Interviewer: The target is an XF1762 family protein from Kitasatospora.

Target sequence: MSLHLVPVRDREAVRSVRLRHRRTPRGRVFAVAGADDDGRVRTVAVAHRPTAGLLDDGTTLEVTFADVGTGAPVEDSLLYTACRRAAESLGYTRLVTYARDDESAARARRAGWRATARRRARPGEGPVVVSLWQAP

Starting nanobody, numbered sequentially along the chain: EVQLQASGGGLVQPGGSLRLSCAASGITSSIIGMSWYRQAPGKQREVVATILDDGFLPYQDSVEGRFTISRDMAKNTVYLQMNSLKPEDTAVYFCNAVTRRGGIKQYWGQGTQVTVSS

Computed backbone of the complex, before any changes:
């Protein structure tokens, strides 16, 4: 069983991100979703302007992922690759994401992204350390 | 390098249609994506639709079902068919092409005004 890309409405993807991360992304550019063989959306990604001002240089996008539903974790390297291709095709030269737990960091690593920085977790984010990952 | 010639804007009534065209010339084989952007007065420029060699990106919710991006490969031209136009679609529309030849580069056409008003 694997995920395949499906269309997602922007506001549904943003809602999923808001519910998971308790934050609404600003400056949304695109969204993508992955569905299972039953056609159920299992994960979404929203690409948006970076939240950190130092990253917001006009050529960098940040992507925020959210698993959807209560099922078992799914492999989501498909969305990592899809977001990199989409960002590149829109002229962005750098795509980054934050990982707030070991599972998210492992997903980024399996997708071939590279950890580039760490910061302290914000209230509600879980572990004390949050890592920043950059697409290859 | 790539040059883009955009056309097709104009004044239409709500519910009307327009078709924007963006003809690409130059070294077009290096293009990896073409997009339409729009910028309304006082707002940031936003991507509306993007076409790739092997598909397209989802449209924004505000235009989904009303706008369609398409490509004529023989003419190196990308189109934006805009149906059921609303006053909130009023903006300057820009076409954009992205190439990859050693690095990512963007090319922009001149803007074309679309005005939807009674």
């Amino acid at each position: 069983m694997s995920l395949h890309l499906v269309p997602v409405r922007d506001r549904e993807a943003v809602r999923s991100v808001r519910l998971r991360h308790r934050r609404t992304p600003r400056g949304r550019v695109f969204a993508v979703a992955g569905a299972d063989d039953d056609g159920r959306v299992r994960t979404v990604a929203v690409a948006h302007r970076p939240t950190a001002g130092l990253l917001d240089d006009g050529t960098t996008l940040e992507v925020t992922f959210a698993d959807v539903g209560t099922g078992a974790p799914v492999e989501d390297s498909l969305l990592y690759t899809a977001c990199r291709r989409a960002a590149e095709s829109l002229g962005y030269t750098r795509l980054v994401t934050y990982a707030r737990d070991d599972e998210s960091a492992a997903r980024a690593r399996r997708a071939g992204w590279r950890a580039t920085a760490r910061r302290r977790a914000r209230p509600g984010e879980g572990p004390v350390v949050v890592s920043l990952w950059q697409a290859p | 390098e790539v040059q883009l010639q955009a056309s097709g804007g104009g004044l239409v009534q709500p519910g009307g249609s327009l078709r924007l065209s963006c003809a690409a010339s130059g070294i077009t084989s290096s293009i990896i994506g073409m997009s339409w952007y729009r910028q309304a007065p006082g707002k940031q420029r936003e991507v509306v639709a993007t076409i790739l060699d092997d598909g397209f990106l989802p449209y924004q919710d505000s235009v989904e079902g009303r706008f369609t991006i398409s490509r004529d490969m023989a003419k190196n031209t990308v189109y934006l068919q805009m149906n059921s136009l609303k006053p909130e679609d009023t903006a300057v529309y820009f076409c954009n092409a992205v190439t990859r030849r050693g690095g990512i580069k963007q090319y922009w056409g001149q803007g074309t005004q679309v005005t939807v008003s009674s």

Designer: Every structure here, and every gain, loss or neutral effect, is a computational estimate rather than a measurement.

Interviewer: The first step changes the binder's Thr50 to His, in CDR2. What happens?

Designer: The modelled interaction gets much stronger, and this becomes the current lead. Threonine rests against the target's Leu90. Histidine keeps that contact, reaches Ala86 and Ser89 in the same helix, and hydrogen-bonds to Ser89, which the binder's Leu52 now also touches. A larger ring with polar nitrogens seems to suit this patch, where a hydroxyl sits among nonpolar side chains.

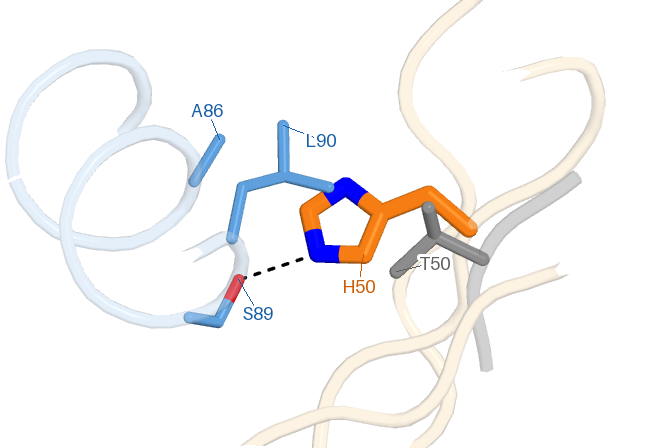
Thr50 to His beside target Ala86, Ser89 and Leu90, with the old side chain gray, the new one orange and target residues blue. Throughout, dashed lines are the polar contacts of just the one model drawn; only those that persist from model to model count as bonds in the text.

Interviewer: With His50 in place, what about Ile32 to Arg, Leu52 to Lys, Pro58 to Gly and Tyr59 to Asn?

Designer: That is a large predicted loss, with no reliable placement of the binder. In the lead, Ile32 meets the target's Glu88 and Ser89, Leu52 lies against Arg85, Ala86 and Ser89, and Pro58 touches Phe30. Tyr59 covers target Val8 to Asp10, hydrogen-bonds to Asp10's backbone and pairs its own backbone with Ala31. Lysine might be repelled by Arg85, and the smaller residues offer less surface, but these effects can't be separated.

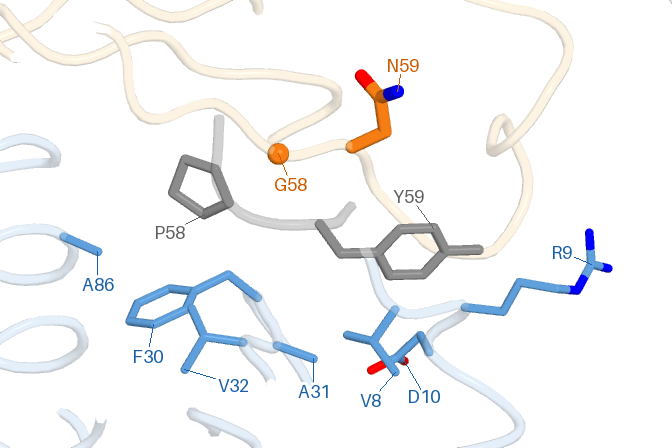
Tyr59 to Asn and Pro58 to Gly, overlaid on the lead's pose near target Arg9, Asp10, Phe30 and Ala31.

Interviewer: Next come Gly33 to Glu, Asp54 to Glu, Val98 to Asp and Ile104 to Leu.

Designer: By the model, this variant is far less likely to bind, and its position is uncertain. In the lead, Gly33 grazes the target's Ser89 and Asp54 forms a salt bridge with Arg85. In CDR3, Val98 sits against target Ser89, Leu90 and Gly91, and Ile104 against Glu88, Gly91 and Thr93. Burying an aspartate beside Leu90 could be costly, though any of the changes may contribute.

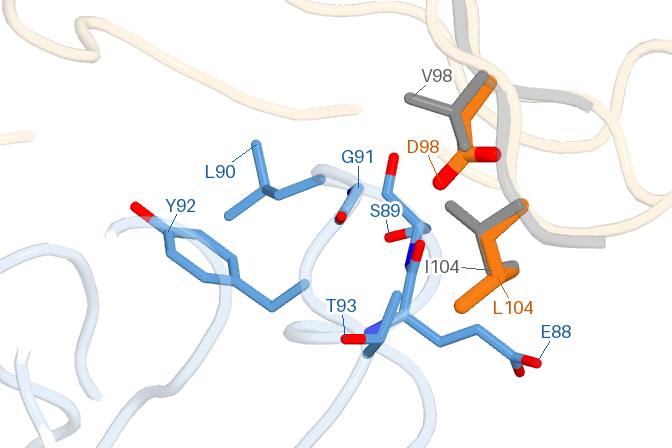
Val98 to Asp and Ile104 to Leu, overlaid on the lead's pose along target Glu88 to Thr93.

Interviewer: And Lys105 to Thr alone, in CDR3?

Designer: The modelled interaction gets weaker, so Lys105 stays. Neither side chain holds a steady contact with the target, and the contacts don't explain the loss.

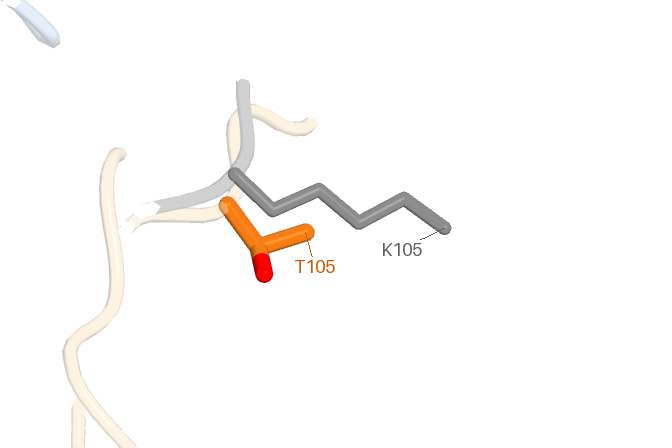
Lys105 to Thr, with no target residue near enough to draw.

Interviewer: What does Pro58 to Leu do in CDR2?

Designer: The prediction is essentially unchanged, and the lead keeps proline. Both nonpolar side chains lie against the target's Phe30. Around them, contacts are traded: the binder's Phe56 moves from target Val32 to Pro7, Asp61 gains a hydrogen bond to the backbone of Arg11, and Glu64 reaches Arg9. Meanwhile, the binder's Leu52 loses Ser89, and Tyr59 stops packing against Asp10. These shifts appear to cancel.

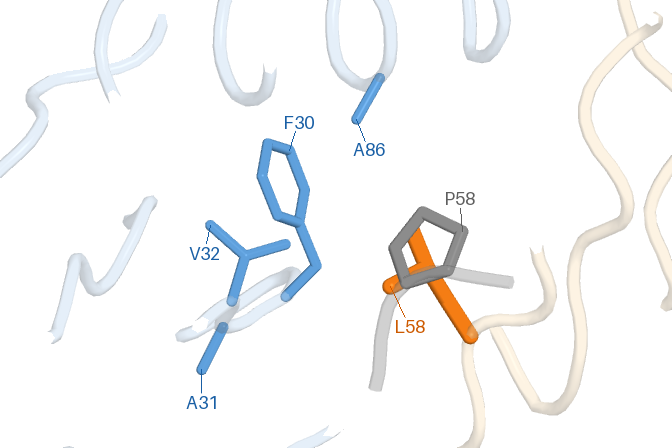
Pro58 to Leu beside target Phe30, Ala31, Val32 and Ala86.

Interviewer: How about Leu52 to Ile, Asp54 to Gly, Phe56 to Tyr and Arg100 to Gly?

Designer: They are predicted to destabilize the complex greatly, leaving no dependable pose. The glycines remove the charges that pair the binder's Asp54 with target Arg85, and its Arg100 with target Glu88. Tyrosine adds a hydroxyl where Phe56 meets the target's nonpolar Leu5 and Val32, and isoleucine reshapes the side chain facing the helix. Losing the salt bridges is a plausible cause, but it isn't isolated.

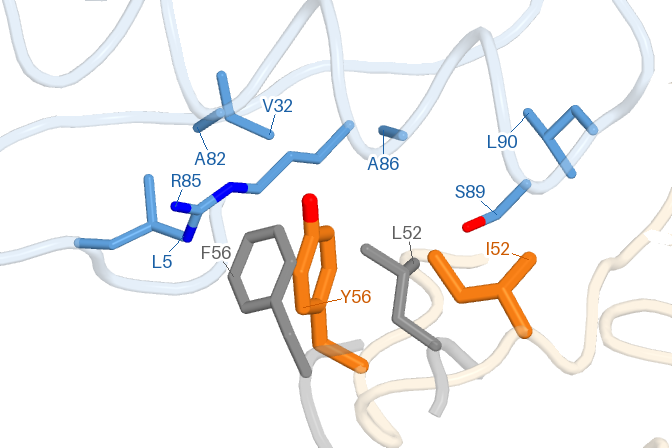
Phe56 to Tyr and Leu52 to Ile near target Leu5, Val32, Arg85, Ala86 and Ser89.

Interviewer: Then Gly33 to Asn, His50 to Phe, Leu52 to Tyr and Tyr59 to Asn?

Designer: The result is predicted to bind much more weakly, and the model can't settle on an arrangement. Phenylalanine cannot make His50's hydrogen bond to the target's Ser89. Extra bulk at binder positions 33 and 52 may crowd that same serine, while Asn59 gives up the ring lying along target Val8 to Asp10.

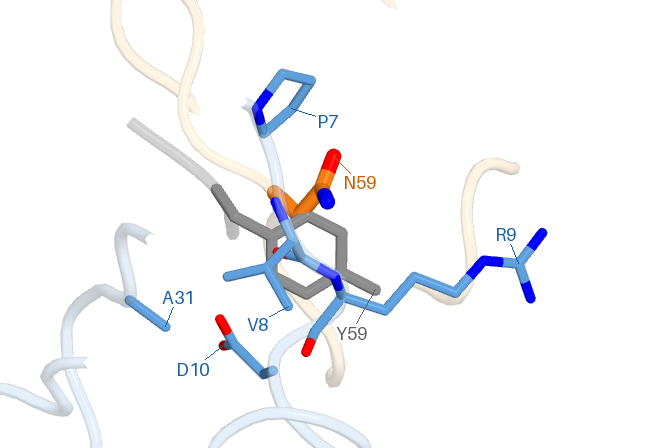
Tyr59 to Asn near target Pro7, Val8, Arg9, Asp10 and Ala31.

Interviewer: What of Ile32 to Gln, Gly33 to Asn, Tyr59 to Phe and Val98 to Gln?

Designer: Another large predicted loss, without a trustworthy pose. Polar amides replace the binder's Ile32, Gly33 and Val98, all next to the target's Ser89, where nonpolar or small residues may fit better. Phe59 keeps the ring but lacks the hydroxyl, a possible partner for the backbone of target Asp10. The blame can't be divided.

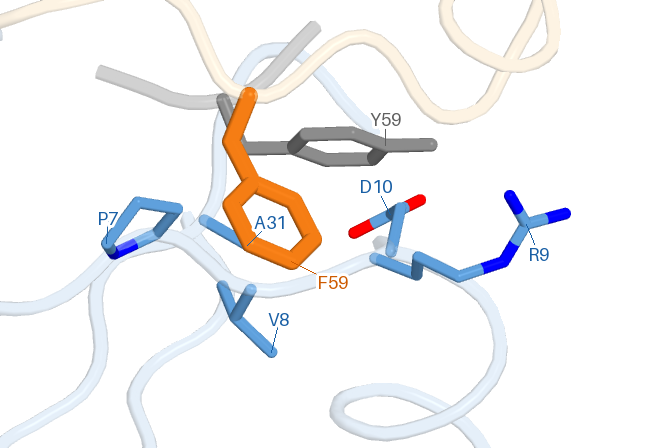
Tyr59 to Phe, overlaid on the lead's pose near target Val8, Arg9, Asp10 and Ala31.

Interviewer: The next step combines Ile32 to Thr, Leu52 to Pro, Phe56 to Leu and Pro58 to Gly.

Designer: The modelled interaction gets weaker. Thr32 only grazes the target's Glu88 and Ser89, Pro52 keeps just a faint touch on Ser89, and Gly58 lets go of Phe30. Leu56 still finds target Leu5, exchanging Val32 for Val6 and Pro7. The binder's Asp61 gains its bond to Arg11's backbone, while Tyr59 loses packing on Asp10. Together, the smaller side chains seem to leave the interface underfilled.

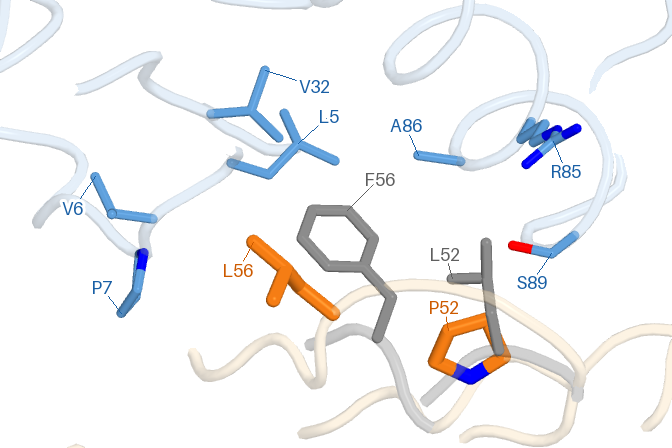
Phe56 to Leu and Leu52 to Pro near target Leu5, Val6, Pro7, Arg85 and Ser89.

Interviewer: And Ser35 to Val, His50 to Asp, Asp54 to Glu and Val98 to Leu?

Designer: The model rates this far less likely to bind and can't place it with confidence. Asp50 puts a charge where histidine covers the target's Ala86, Ser89 and Leu90. The binder's Ser35 and Val98 also adjoin Leu90, so enlarging them may crowd it. Glu54 keeps the charge facing target Arg85 but alters its reach. No single cause stands out.

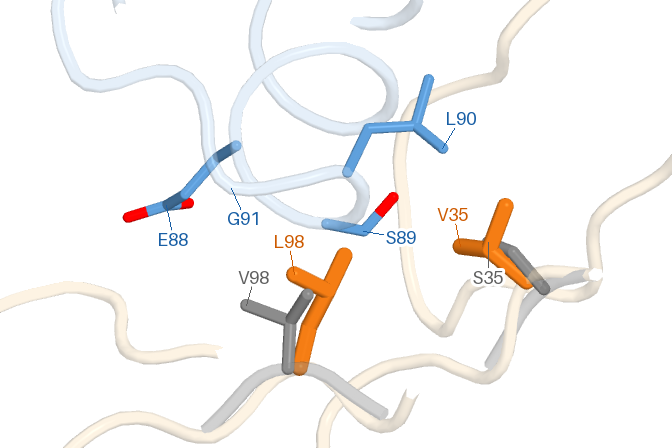
Val98 to Leu and Ser35 to Val, overlaid on the lead's pose near target Glu88 to Gly91.

Interviewer: What does Asp54 to Gln do by itself?

Designer: It is predicted to destabilize the complex severely. The salt bridge disappears, and neutral glutamine only brushes the target's Arg85 and Leu5. The binder's His50 also loses Ser89, hydrogen bond included, and Leu52 loses Arg85. A new backbone hydrogen bond between the binder's Ile32 and target Ser89 doesn't compensate. I infer that this aspartate helps seat CDR2 against the helix.

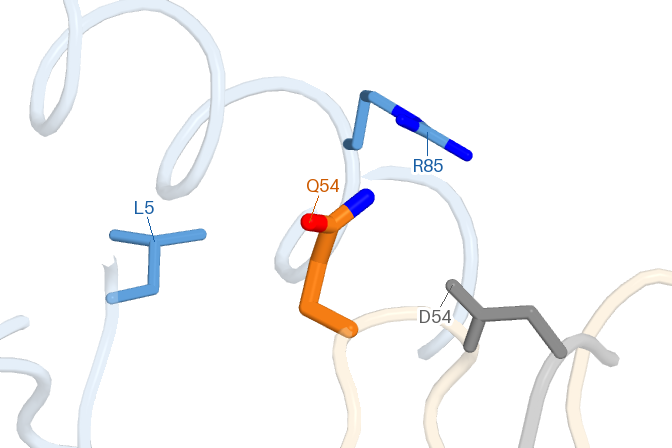
Asp54 to Gln near target Leu5 and Arg85, with the old binder overlaid on the new pose.

Interviewer: How do Leu52 to Val, Tyr59 to Trp, Arg100 to Ser and Ile104 to Met fare?

Designer: Predicted binding is much weaker, with no clear pose. Ser100 cannot form a salt bridge with the target's Glu88, and Val52 has less reach toward the helix. Trp59 needs more room by target Arg9 and Asp10, while Met104 puts a flexible chain where branched isoleucine meets Gly91 and Thr93. Which matters most is unresolved.

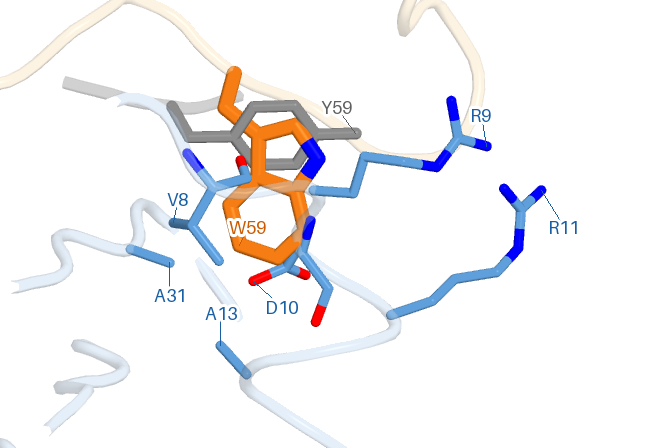
Tyr59 to Trp, overlaid on the lead's pose near target Val8 to Arg11 and Ala31.

Interviewer: And Asp53 to Gly alone, in CDR2?

Designer: That is a predicted loss. Asp53 also forms a salt bridge with the target's Arg85, whereas glycine makes no lasting contact. The binder's His50 loses its hydrogen bond to target Ser89, and Leu52 slips off that residue. So both aspartates appear to steady the loop, although this change costs less than Asp54 to Gln.

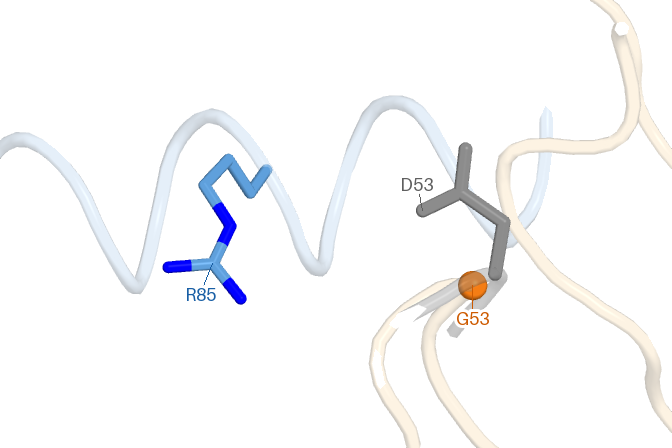
Asp53 to Gly beside target Arg85.

Interviewer: What about Ser29 to Phe, Ile32 to Leu, Pro58 to Leu and Arg100 to Lys?

Designer: This variant is predicted to bind more tightly and becomes the current lead. Leu32 still meets the target's Glu88 and Ser89, Leu58 meets Phe30, and Lys100 preserves the salt bridge with Glu88. Position 29, in CDR1, has no steady target contact before or after. The binder's Phe56 gains Pro7 and Asp61 bonds to Arg11's backbone, while Tyr59 loses packing on Asp10. Those shifts also accompany Pro58 to Leu alone, which is neutral in the model, so the contacts don't reveal the source of the gain.

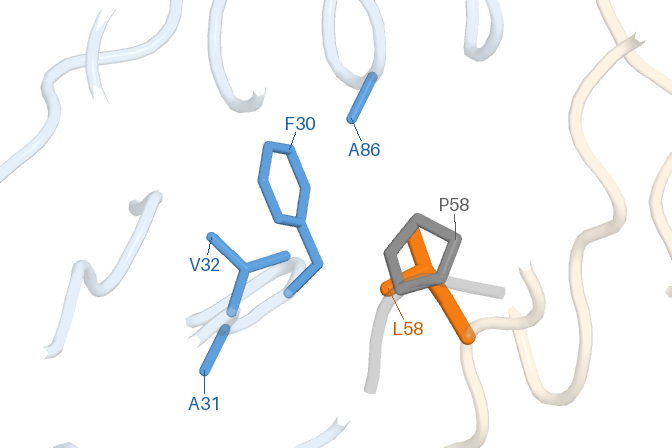
Pro58 to Leu near target Phe30, Ala31, Val32 and Ala86.

Interviewer: Building on that lead, what does Ser35 to Trp do?

Designer: The modelled interaction gets far weaker, and no reliable pose emerges. Serine only just reaches the target's Leu90. There is probably no room for tryptophan's bulky rings, so a light contact need not mean spare space.

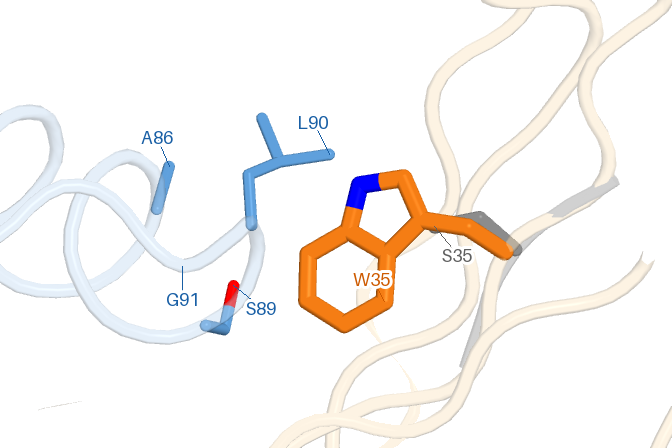
Ser35 to Trp, overlaid on the lead's pose near target Ala86, Ser89, Leu90 and Gly91.

Interviewer: And Ser35 to Thr, Asp53 to Tyr, Leu58 to Met and Gln106 to Leu?

Designer: A large predicted loss, with the binder's placement in doubt. Tyr53 removes a charge paired with the target's Arg85, and Thr35 adds bulk beside Leu90, both echoing earlier single changes. Met58 and Leu106 replace side chains touching target Phe30 and Gly91, respectively. Their separate effects are unknown.

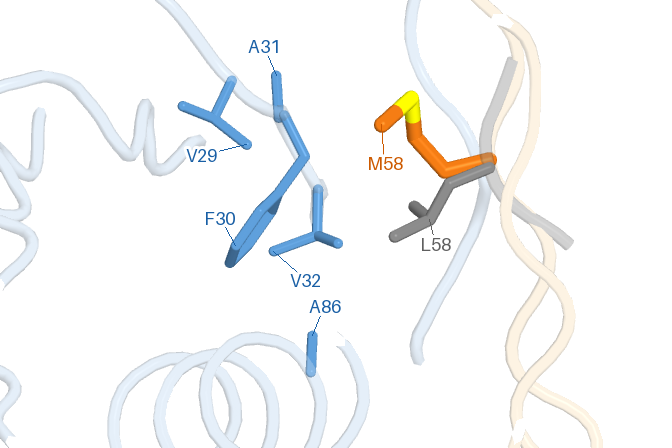
Leu58 to Met, overlaid on the lead's pose near target Val29 to Val32 and Ala86.

Interviewer: Which design comes out best overall?

Designer: The one carrying Thr50 to His together with Ser29 to Phe, Ile32 to Leu, Pro58 to Leu and Arg100 to Lys. It is predicted to bind much more tightly than the start, with a confidently modelled interface.

Final sequence: EVQLQASGGGLVQPGGSLRLSCAASGITFSILGMSWYRQAPGKQREVVAHILDDGFLLYQDSVEGRFTISRDMAKNTVYLQMNSLKPEDTAVYFCNAVTKRGGIKQYWGQGTQVTVSS

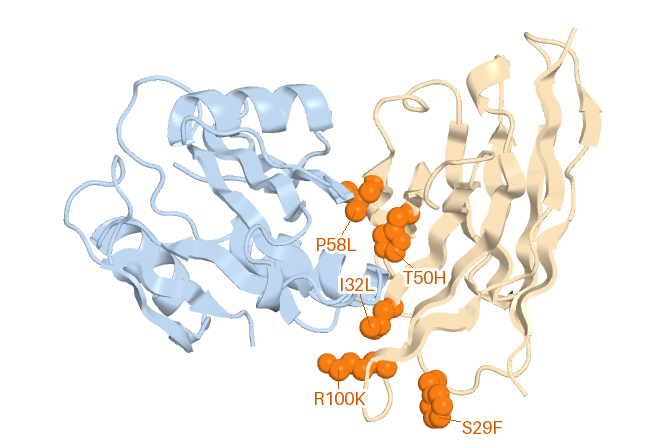
The final complex, with the target pale blue, the binder pale orange and side chains that differ from the start as orange spheres.

Interviewer: So what does this target want from a binder?

Designer: The predictions favor a close fit to the target's helix from Arg85 to Leu90. Single changes give the clearest evidence: histidine at binder position 50 to hydrogen-bond with Ser89, and aspartates at 53 and 54 to pair with Arg85.

Less directly, they favor a positive side chain at binder position 100 facing Glu88, and aliphatic ones at 32, 52, 98 and 104 along the helix and following loop. On the target's strands, binder Phe56 covers Leu5 and Val32, and either proline or leucine at 58 suits Phe30. The binder's Asp61 bonds to the backbone of target Asp10 and Arg11, despite the like charge nearby. Tyr59 is prudent to keep, though it never changes alone, as is Lys105, for reasons unexplained.

The predictions argue against neutralizing either aspartate facing Arg85, putting bulk at binder position 35, or shrinking several packing side chains together. The only combination with a predicted gain preserves the chemical character of each contacting residue.